# A nanobody interface with a HigA family antidote

The starting design is a nanobody that sits with its CDR loops and part of its framework against an addiction module HigA family antidote from Pseudomonadota.

Target: MSNSLIIKTITEDTTMMHSYPHPGEILKETVFTPLHLSVTDAAERLSMSRVALSRVLNGKAGISPDLALRLEKAGVSTARFWINLQANYDLWLARQHEQPSVRPLQATAA

Starting nanobody: EVQLLESGGGEVQPGGSLRLSCAASGFTFSSNTMSWYRQAPGKQREWVSIIFISGRAYYAESVKGRFTISRDNAKNTLYLQMSSLRAEDTAVYYCARIGGLNNNLGGEEPDYWGQGTLVTVKP

Modelled complex:
């Protein structure tokens, strides 16, 4: 099994990045633009509205699990790739703000 | 045929600078996201930087602020400007193209690699 170095870095290294690309930017920059895909035509092929797809590509909406599965069916990477990418973006975004005080759920040595 | 030919590696003292180049041919360079990776002896290949078609760039934390990726679409050339070099930056540096639809099995690898250029930062 070939390990993707770019996916591994982006999906696993949320604390190692100063800024983090939105999953829609990755979809746009690695798939849509190189293949010269029309948003209207691709939205039809993916069984979604043009507006919904456009929001994803412009970073205004995340890649849902449904979209991830449709991208996989359309031959664009795996659903796992897109889901992990979205999850890591969400974690990176959450790390940009302070969390409240949290105590361990498991007692540790005092 | 897709070709990526790295150059610019060599020996440098700590704190020094190098500029790596990657000459690309056999594809429409301006329509592809490009990246740099490196592999130190005995270690796995690791991602260094990526530059999107838009020109927007992202970096691994270990090189942020010291390395700059850039591209010249008129010359079909990808660059990595390295400064403040450290012994830990010693590695073979690889130019890589990030594939689109052809990259669908496992979905996650660059689809073409250069042969690499060695950067040695002396202790």
């Amino acid at each position: 099994m070939s390990n993707s170095l770019i996916i591994k870095t982006i999906t696993e290294d949320t604390t190692m990045m100063h800024s983090y690309p939105h999953p829609g930017e990755i979809l746009k920059e690695t798939v849509f633009t190189p293949l010269h895909l029309s948003v209207t035509d691709a939205a039809e092929r993916l069984s979604m509205s043009r507006v919904a797809l456009s929001r994803v590509l412009n970073g205004k909406a995340g890649i849902s699990p449904d979209l991830a599965l449709r991208l996989e069916k359309a031959g664009v990477s795996t659903a796992r790739f897109w889901i992990n990418l979205q999850a890591n973006y969400d974690l990176w975004l959450a790390r940009q703000h302070e969390q409240p005080s949290v105590r361990p759920l498991q007692a540790t040595a005092a | 045929e897709v070709q990526l030919l790295e150059s610019g590696g060599g020996e440098v003292q700590p704190g020094g600078s190098l500029r790596l180049s990657c000459a690309a041919s056999g594809f429409t360079f301006s329509s592809n996201t490009m990246s740099w990776y490196r592999q130190a002896p005995g270690k796995q290949r690791e991602w260094v930087s990526i530059i999107f078609i838009s020109g927007r760039a992202y970096y691994a934390e270990s090189v942020k602020g010291r390395f700059t990726i850039s591209r010249d679409n008129a010359k079909n050339t990808l660059y990595l400007q390295m400064s403040s070099l450290r012994a830990e930056d010693t590695a073979v540096y690889y130019c890589a193209r990030i594939g689109g639809l052809n990259n669908n099995l496992g979905g996650e690898e660059p689809d073409y690699w250069g042969q690499g250029t060695l950067v040695t930062v002396k202790p």

All structures and binding effects here are computed, not measured. Numbering runs sequentially along each chain and follows no antibody scheme.

CDR2 covers target Ser19 to Pro21 and the helix bearing Glu25 and Glu29. CDR3 reaches target Thr30, Leu35, Ser77 and Phe81, while the framework rests against the target's N-terminal helix. Each trial starts from the best design so far, and its mutations are carried forward only where stated.

## CDR1, CDR2 and the acidic helix

In trial 1, Ile53→Ala with Tyr58→Met is expected to weaken binding greatly. Binder Ile53 lies against target Glu29, Thr33 and Pro34, while binder Tyr58 covers target Ser19 to Pro21 and hydrogen-bonds to Glu25. The variant cannot be placed reliably. Lost nonpolar surface and a lost hydroxyl are plausible causes, but their effects cannot be separated.

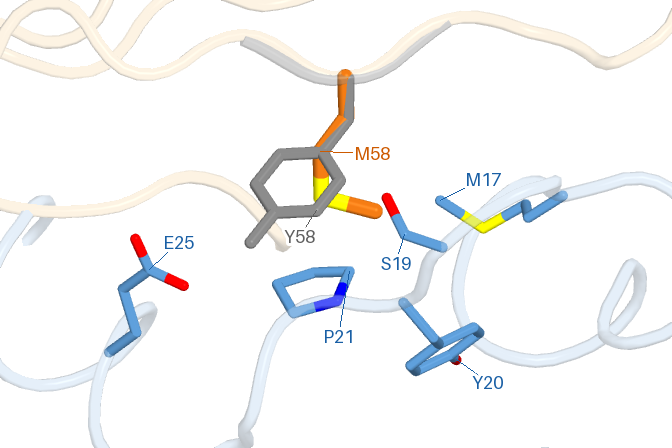
Tyr58→Met laid onto the earlier pose near target Tyr20, Pro21 and Glu25, with the old side chain gray, the new one orange and target residues blue. In every panel, a dashed line is a polar contact in that particular model; the text goes by what most predictions agree on, which may be fewer bonds.

In trial 2, predicted binding after Thr33→Lys deteriorates sharply. Binder Thr33 hydrogen-bonds to the backbone of target Glu29, and the lysine variant has no dependable pose. A long, charged side chain probably cannot fit where the short hydroxyl does.

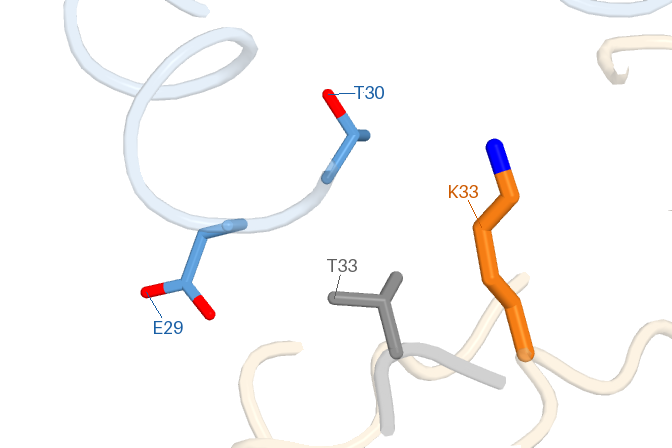
Binder Thr33→Lys beside target Glu29 and Thr30.

With Thr33→Lys and Gly100→Gln in trial 3, modelled binding comes out far weaker than for the best design so far. Binder Gly100 only grazes target Thr30, and glutamine there does not restore a reliable pose. The lysine alone is enough to account for the loss.

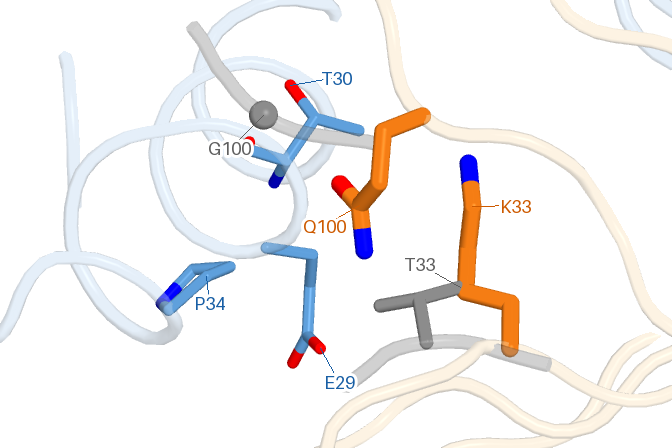
Binder Thr33→Lys and Gly100→Gln near target Glu29, Thr30 and Pro34.

## CDR3 near target Ser77 and Phe81

In trial 4, Gly106→Arg with Gly107→Thr raises predicted binding. Binder Arg106, like the glycine before it, hardly meets the target. Binder Thr107 keeps the backbone hydrogen bond to target Ser77, adds one from its side chain, and contacts target Thr30 and Phe81. The pose shifts, bringing binder Leu105 against target Leu35 and Val76. The contacts point to the threonine, although this trial does not isolate it. Both mutations are carried forward.

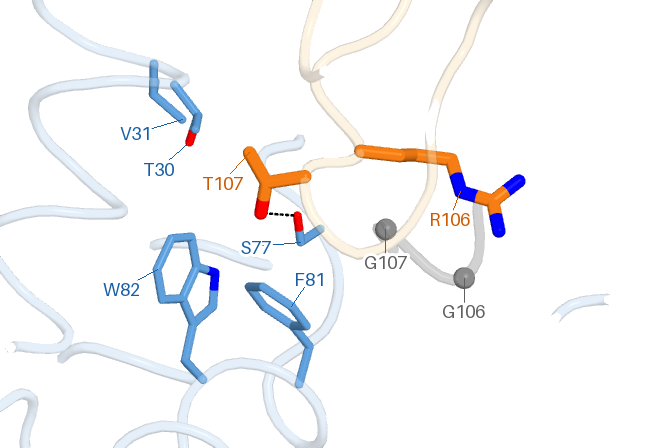
Gly106→Arg and Gly107→Thr near target Thr30, Ser77 and Phe81, with the old binder laid onto the new pose.

In trial 5, Leu105→Asp with Glu108→Leu is expected to leave binding about as it is. In a shifted pose, binder Asp105 gives up the contacts with target Leu35, Val76 and Ser77. Binder Leu108 stays against target Phe81 and exchanges Leu5 and a hydrogen bond to Ser77 for Ile26. Gains and losses may cancel.

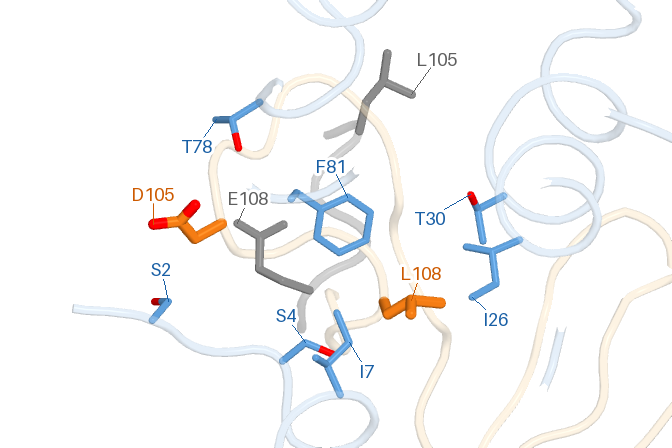
Leu105→Asp and Glu108→Leu near target Ile26, Thr78 and Phe81, with the old binder laid onto the new pose.

## The loops around target Glu25 to Thr30

In trial 6, computed binding after Thr33→Ser and Phe52→Leu falls steeply. Binder Thr33 now touches target Thr30 as well as Glu29, and binder Phe52 spans target Pro21, Glu25 and Glu29. The smaller replacements may underfill this region, though the variant's placement is too uncertain to tell.

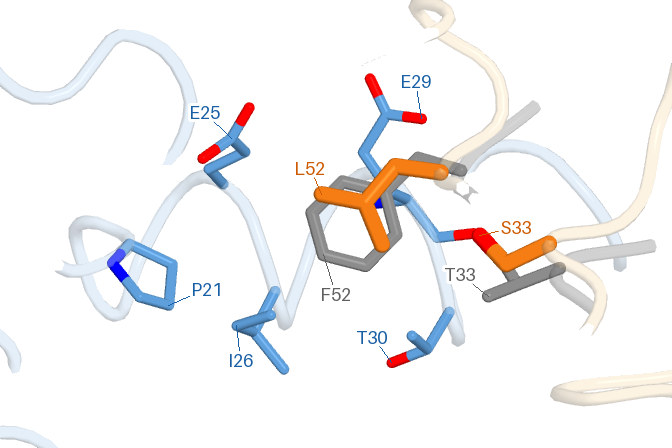
Binder Thr33→Ser and Phe52→Leu near target Pro21, Glu25, Glu29 and Thr30.

With Asn104→Glu and Glu108→Leu in trial 7, predicted binding comes out about equal to the best design so far. Neither residue at binder position 104 holds a steady contact. Leu108 reaches target Ile7, Ile26 and Phe81, but the pose shifts and binder Leu105 loses target Leu35 and a backbone hydrogen bond with Ser77. Again, this suggests an even trade.

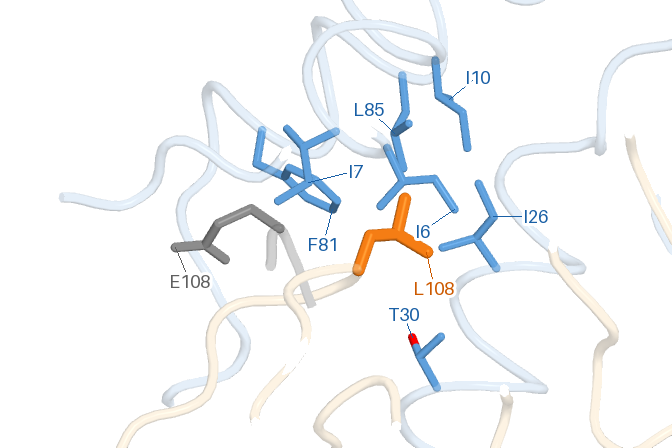
Glu108→Leu among target Ile7, Ile26 and Phe81, with the old binder laid onto the new pose.

In trial 8, Thr107→Ser lowers predicted binding. Serine retains a hydroxyl, yet keeps none of threonine's steady contacts with target Thr30, Ser77 and Phe81, and contacts elsewhere also lapse. Threonine's methyl group probably both fills space and steadies the loop.

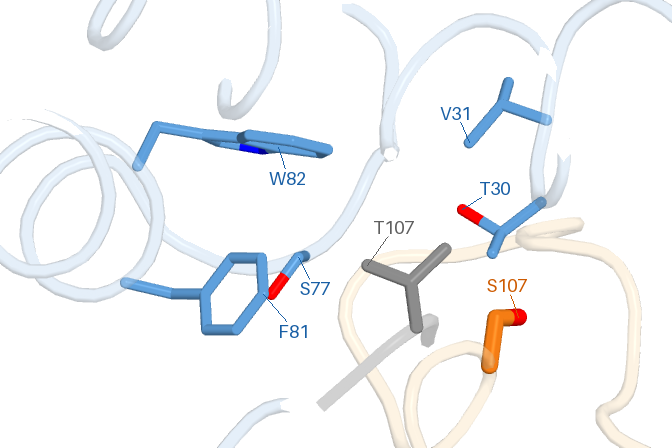
Thr107→Ser beside target Thr30, Ser77 and Phe81.

In trial 9, Arg56→Trp with Thr107→Arg is expected to weaken binding severely. The pair removes binder Arg56's salt bridge to target Glu25 and puts a long, charged side chain where threonine fits against target Thr30 and Phe81. Either change could explain why no convincing pose emerges.

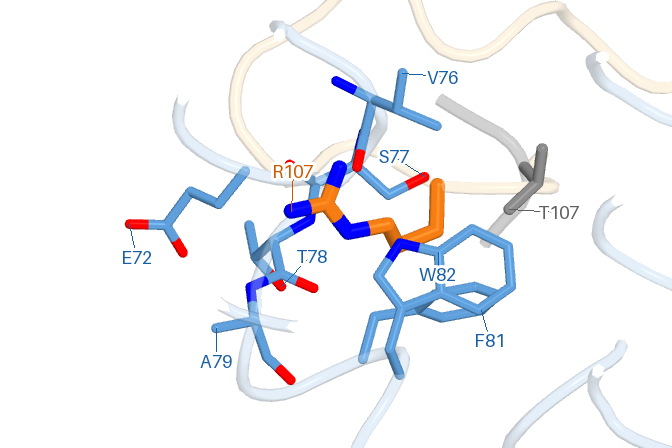
Thr107→Arg laid onto the earlier pose near target Ser77, Phe81 and Trp82.

In trial 10, modelled binding after Ser31→Thr and Phe52→Leu deteriorates greatly, leaving the pose uncertain. Binder Ser31 only brushes target Pro34 and His36, whereas Phe52 lies across target Pro21, Glu25 and Glu29. Both Leu52 variants fare badly, which casts suspicion on the loss of the ring without proving it responsible.

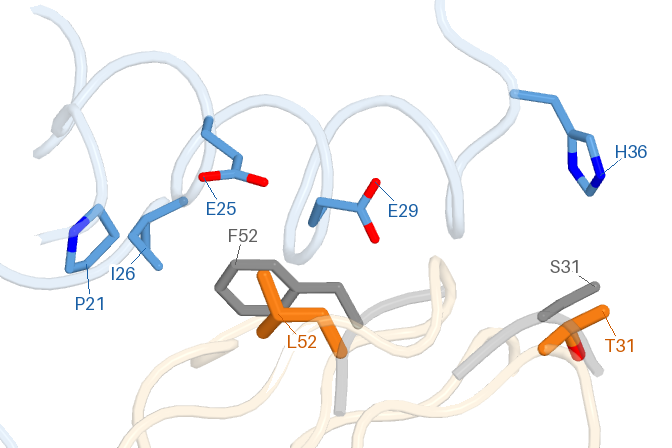
Ser31→Thr and Phe52→Leu near target Pro21, Glu25, Glu29 and His36.

With Phe52→Tyr and Tyr58→Glu in trial 11, predicted binding comes out far weaker, and the complex has no trustworthy arrangement. Glutamate removes the ring covering target Ser19 to Pro21 and may repel target Glu25. The added hydroxyl at binder position 52 cannot be judged separately.

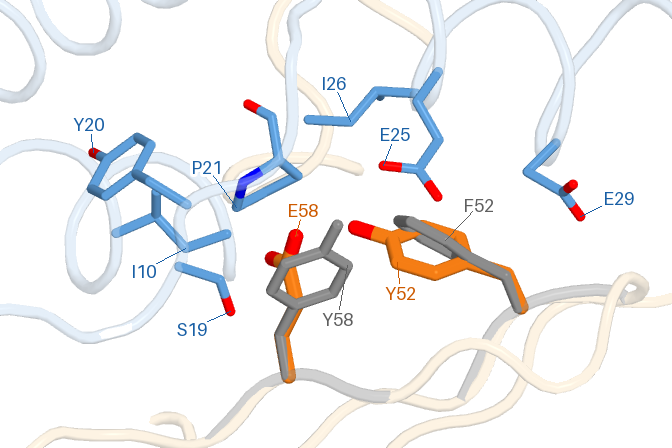
Phe52→Tyr and Tyr58→Glu laid onto the earlier pose near target Tyr20, Pro21, Glu25 and Glu29.

## CDR3 and the nonpolar patch

In trial 12, Leu105→Asn with Glu108→Leu raises computed binding. Binder Asn105 leaves target Leu35 and Val76 for Gly75 but keeps the backbone-to-backbone hydrogen bond with Ser77. Binder Leu108 gives up glutamate's bond to Ser77 and settles among target Ile7, Ile10, Ile26 and Phe81. As the pose shifts, binder Thr107 trades its side-chain bond to Ser77 for hydrogen bonds to target Thr30.

Leu108 brings no net predicted gain in trials 5 and 7, where its partner mutation is acidic and the backbone pairing with target Ser77 is lost. Its nonpolar fit therefore seems to help only when the neighbouring loop stays seated. Both mutations are carried forward.

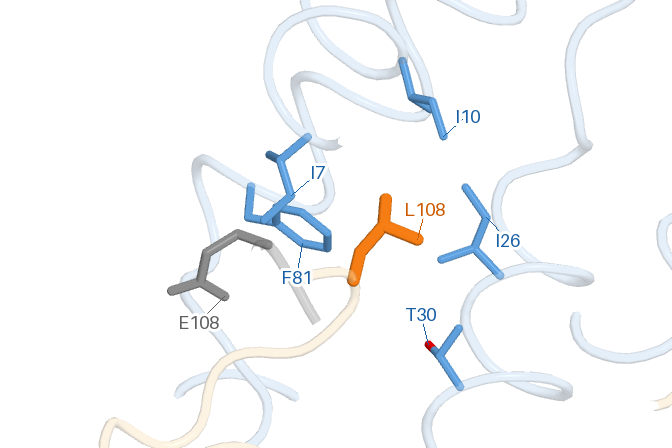
Glu108→Leu among target Ile7, Ile10, Ile26 and Phe81, with the old binder laid onto the new pose.

## Along CDR2

In trial 13, Ile53→Arg with Asn105→Tyr is expected to weaken binding greatly. Binder Arg53 forms a salt bridge with target Glu29, but the contact with target Pro34 disappears, as do the hydrogen bonds from binder positions 53 and 54 to Glu29. Binder Tyr105 still touches target Gly75 but loses the bond with Ser77. The new charge pair apparently cannot repay these losses.

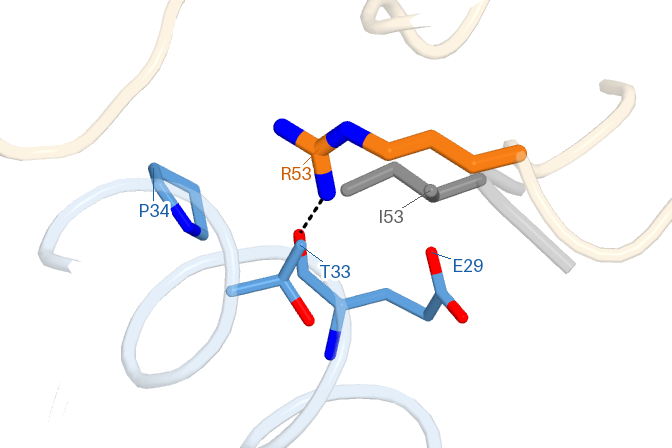
Ile53→Arg beside target Glu29, Thr33 and Pro34.

In trial 14, predicted binding after Ile50→Glu drops sharply. Isoleucine rests against target Ile6, whereas glutamate touches target Leu5 and bonds to its backbone. The pose shifts, and binder Trp47 loses target Ile6 and Thr9. A charge probably suits this nonpolar surface poorly, even with a hydrogen-bond partner.

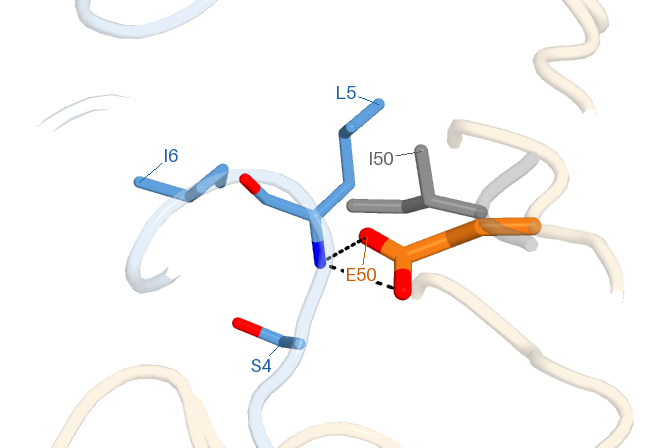
Ile50→Glu beside target Ser4, Leu5 and Ile6.

With Ser54→Asp in trial 15, modelled binding comes out far weaker than for the best design so far. Serine hydrogen-bonds to target Glu29 through both backbone and hydroxyl. Aspartate replaces that hydroxyl donor with a negative charge, so repulsion is a likely reason the variant finds no reliable pose.

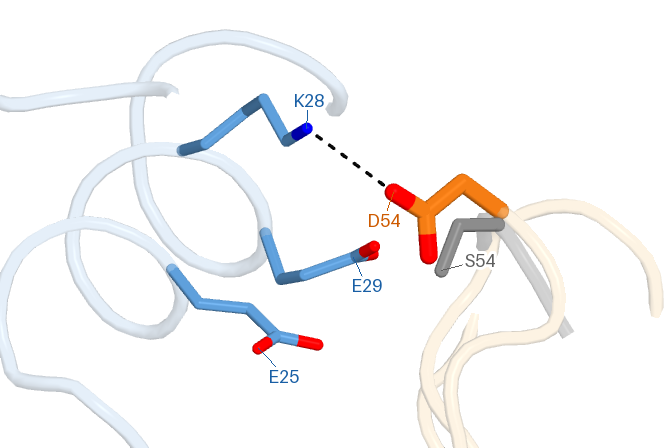
Ser54→Asp near target Glu25, Lys28 and Glu29.

## The edges of the CDR1 and CDR2 surface

In trial 16, Ser31→Asn raises predicted binding. Serine scarcely reaches target Pro34, while the longer asparagine hydrogen-bonds to that residue's backbone and to target His36. These bonds appear to outweigh the contacts that binder Ile50 and Glu109 lose with the target's N-terminal helix. The mutation is carried forward.

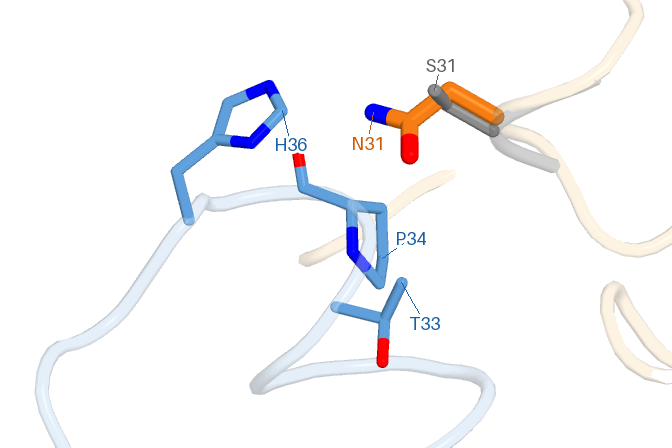
Ser31→Asn beside target Thr33, Pro34 and His36.

In trial 17, Tyr58→Glu with Asn105→Tyr is expected to weaken binding severely. The variant cannot be positioned with confidence. Binder Glu58 may again repel target Glu25, and Tyr105 may disturb the backbone pairing with target Ser77. Neither mutation is tested alone, so their shares are unknown.

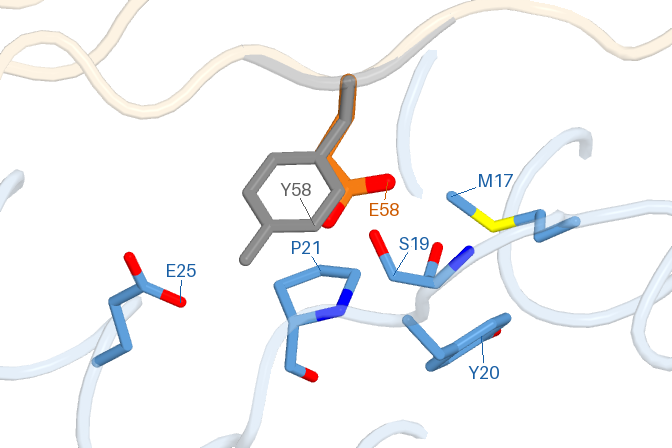
Tyr58→Glu laid onto the earlier pose near target Ser19, Tyr20, Pro21 and Glu25.

In trial 18, computed binding after Asn31→Ile deteriorates greatly. Isoleucine touches target Thr33 but cannot make the amide's hydrogen bonds to Pro34 and His36. Despite some new contacts elsewhere, binder Phe52 loses target Pro21 and Glu25, and binder Tyr58 loses target Ser19. The disturbance seems to spread from CDR1 into CDR2.

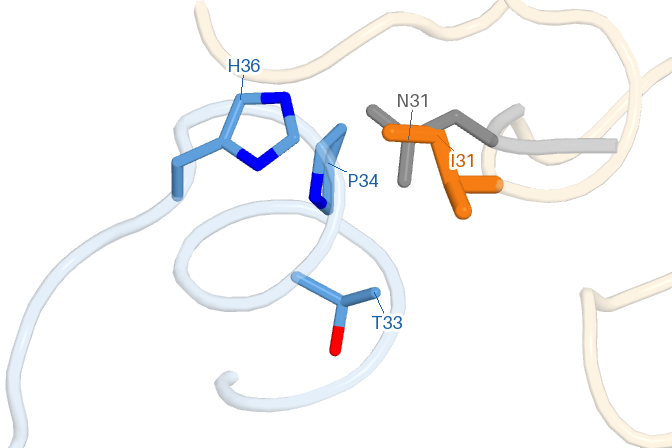
Asn31→Ile beside target Thr33, Pro34 and His36.

## The whole interface

The best design overall comes from trial 16 and is predicted to bind far better than the start, with a confidently modelled interface. It carries Ser31→Asn, Leu105→Asn, Gly106→Arg, Gly107→Thr and Glu108→Leu.

Final nanobody: EVQLLESGGGEVQPGGSLRLSCAASGFTFSNNTMSWYRQAPGKQREWVSIIFISGRAYYAESVKGRFTISRDNAKNTLYLQMSSLRAEDTAVYYCARIGGLNNNNRTLEPDYWGQGTLVTVKP

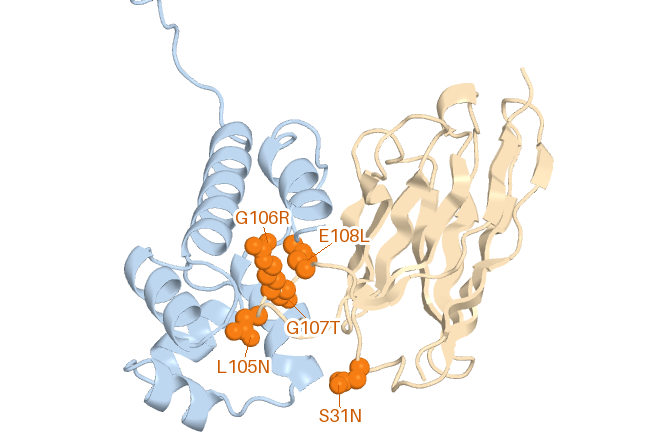
The final complex, with the target pale blue, the binder pale orange and side chains that differ from the start as orange spheres.

Along the target's acidic helix, the predictions favor keeping the binder's aromatic Phe52 and Tyr58, nonpolar Ile53, and small hydrogen-bonding Thr33 and Ser54, with Arg56 opposite target Glu25. Several of these preferences rest only on paired mutations. At binder position 31, they favor an amide that reaches target Pro34 and His36.

In CDR3, they favor Thr107, which in the final design bonds to target Thr30 and nestles against Val31, Phe81 and Trp82. They also favor binder Leu108 in the target's isoleucine-rich patch, combined with Asn105 holding the backbone pairing with target Ser77.

The predictions argue against acidic residues at binder positions 50 and 54, and probably 58, and against lysine at 33, isoleucine at 31 and serine at 107. Overall, they favor adding well-fitted contacts through CDR1 and CDR3 while preserving the hydrogen bonds around target Glu29.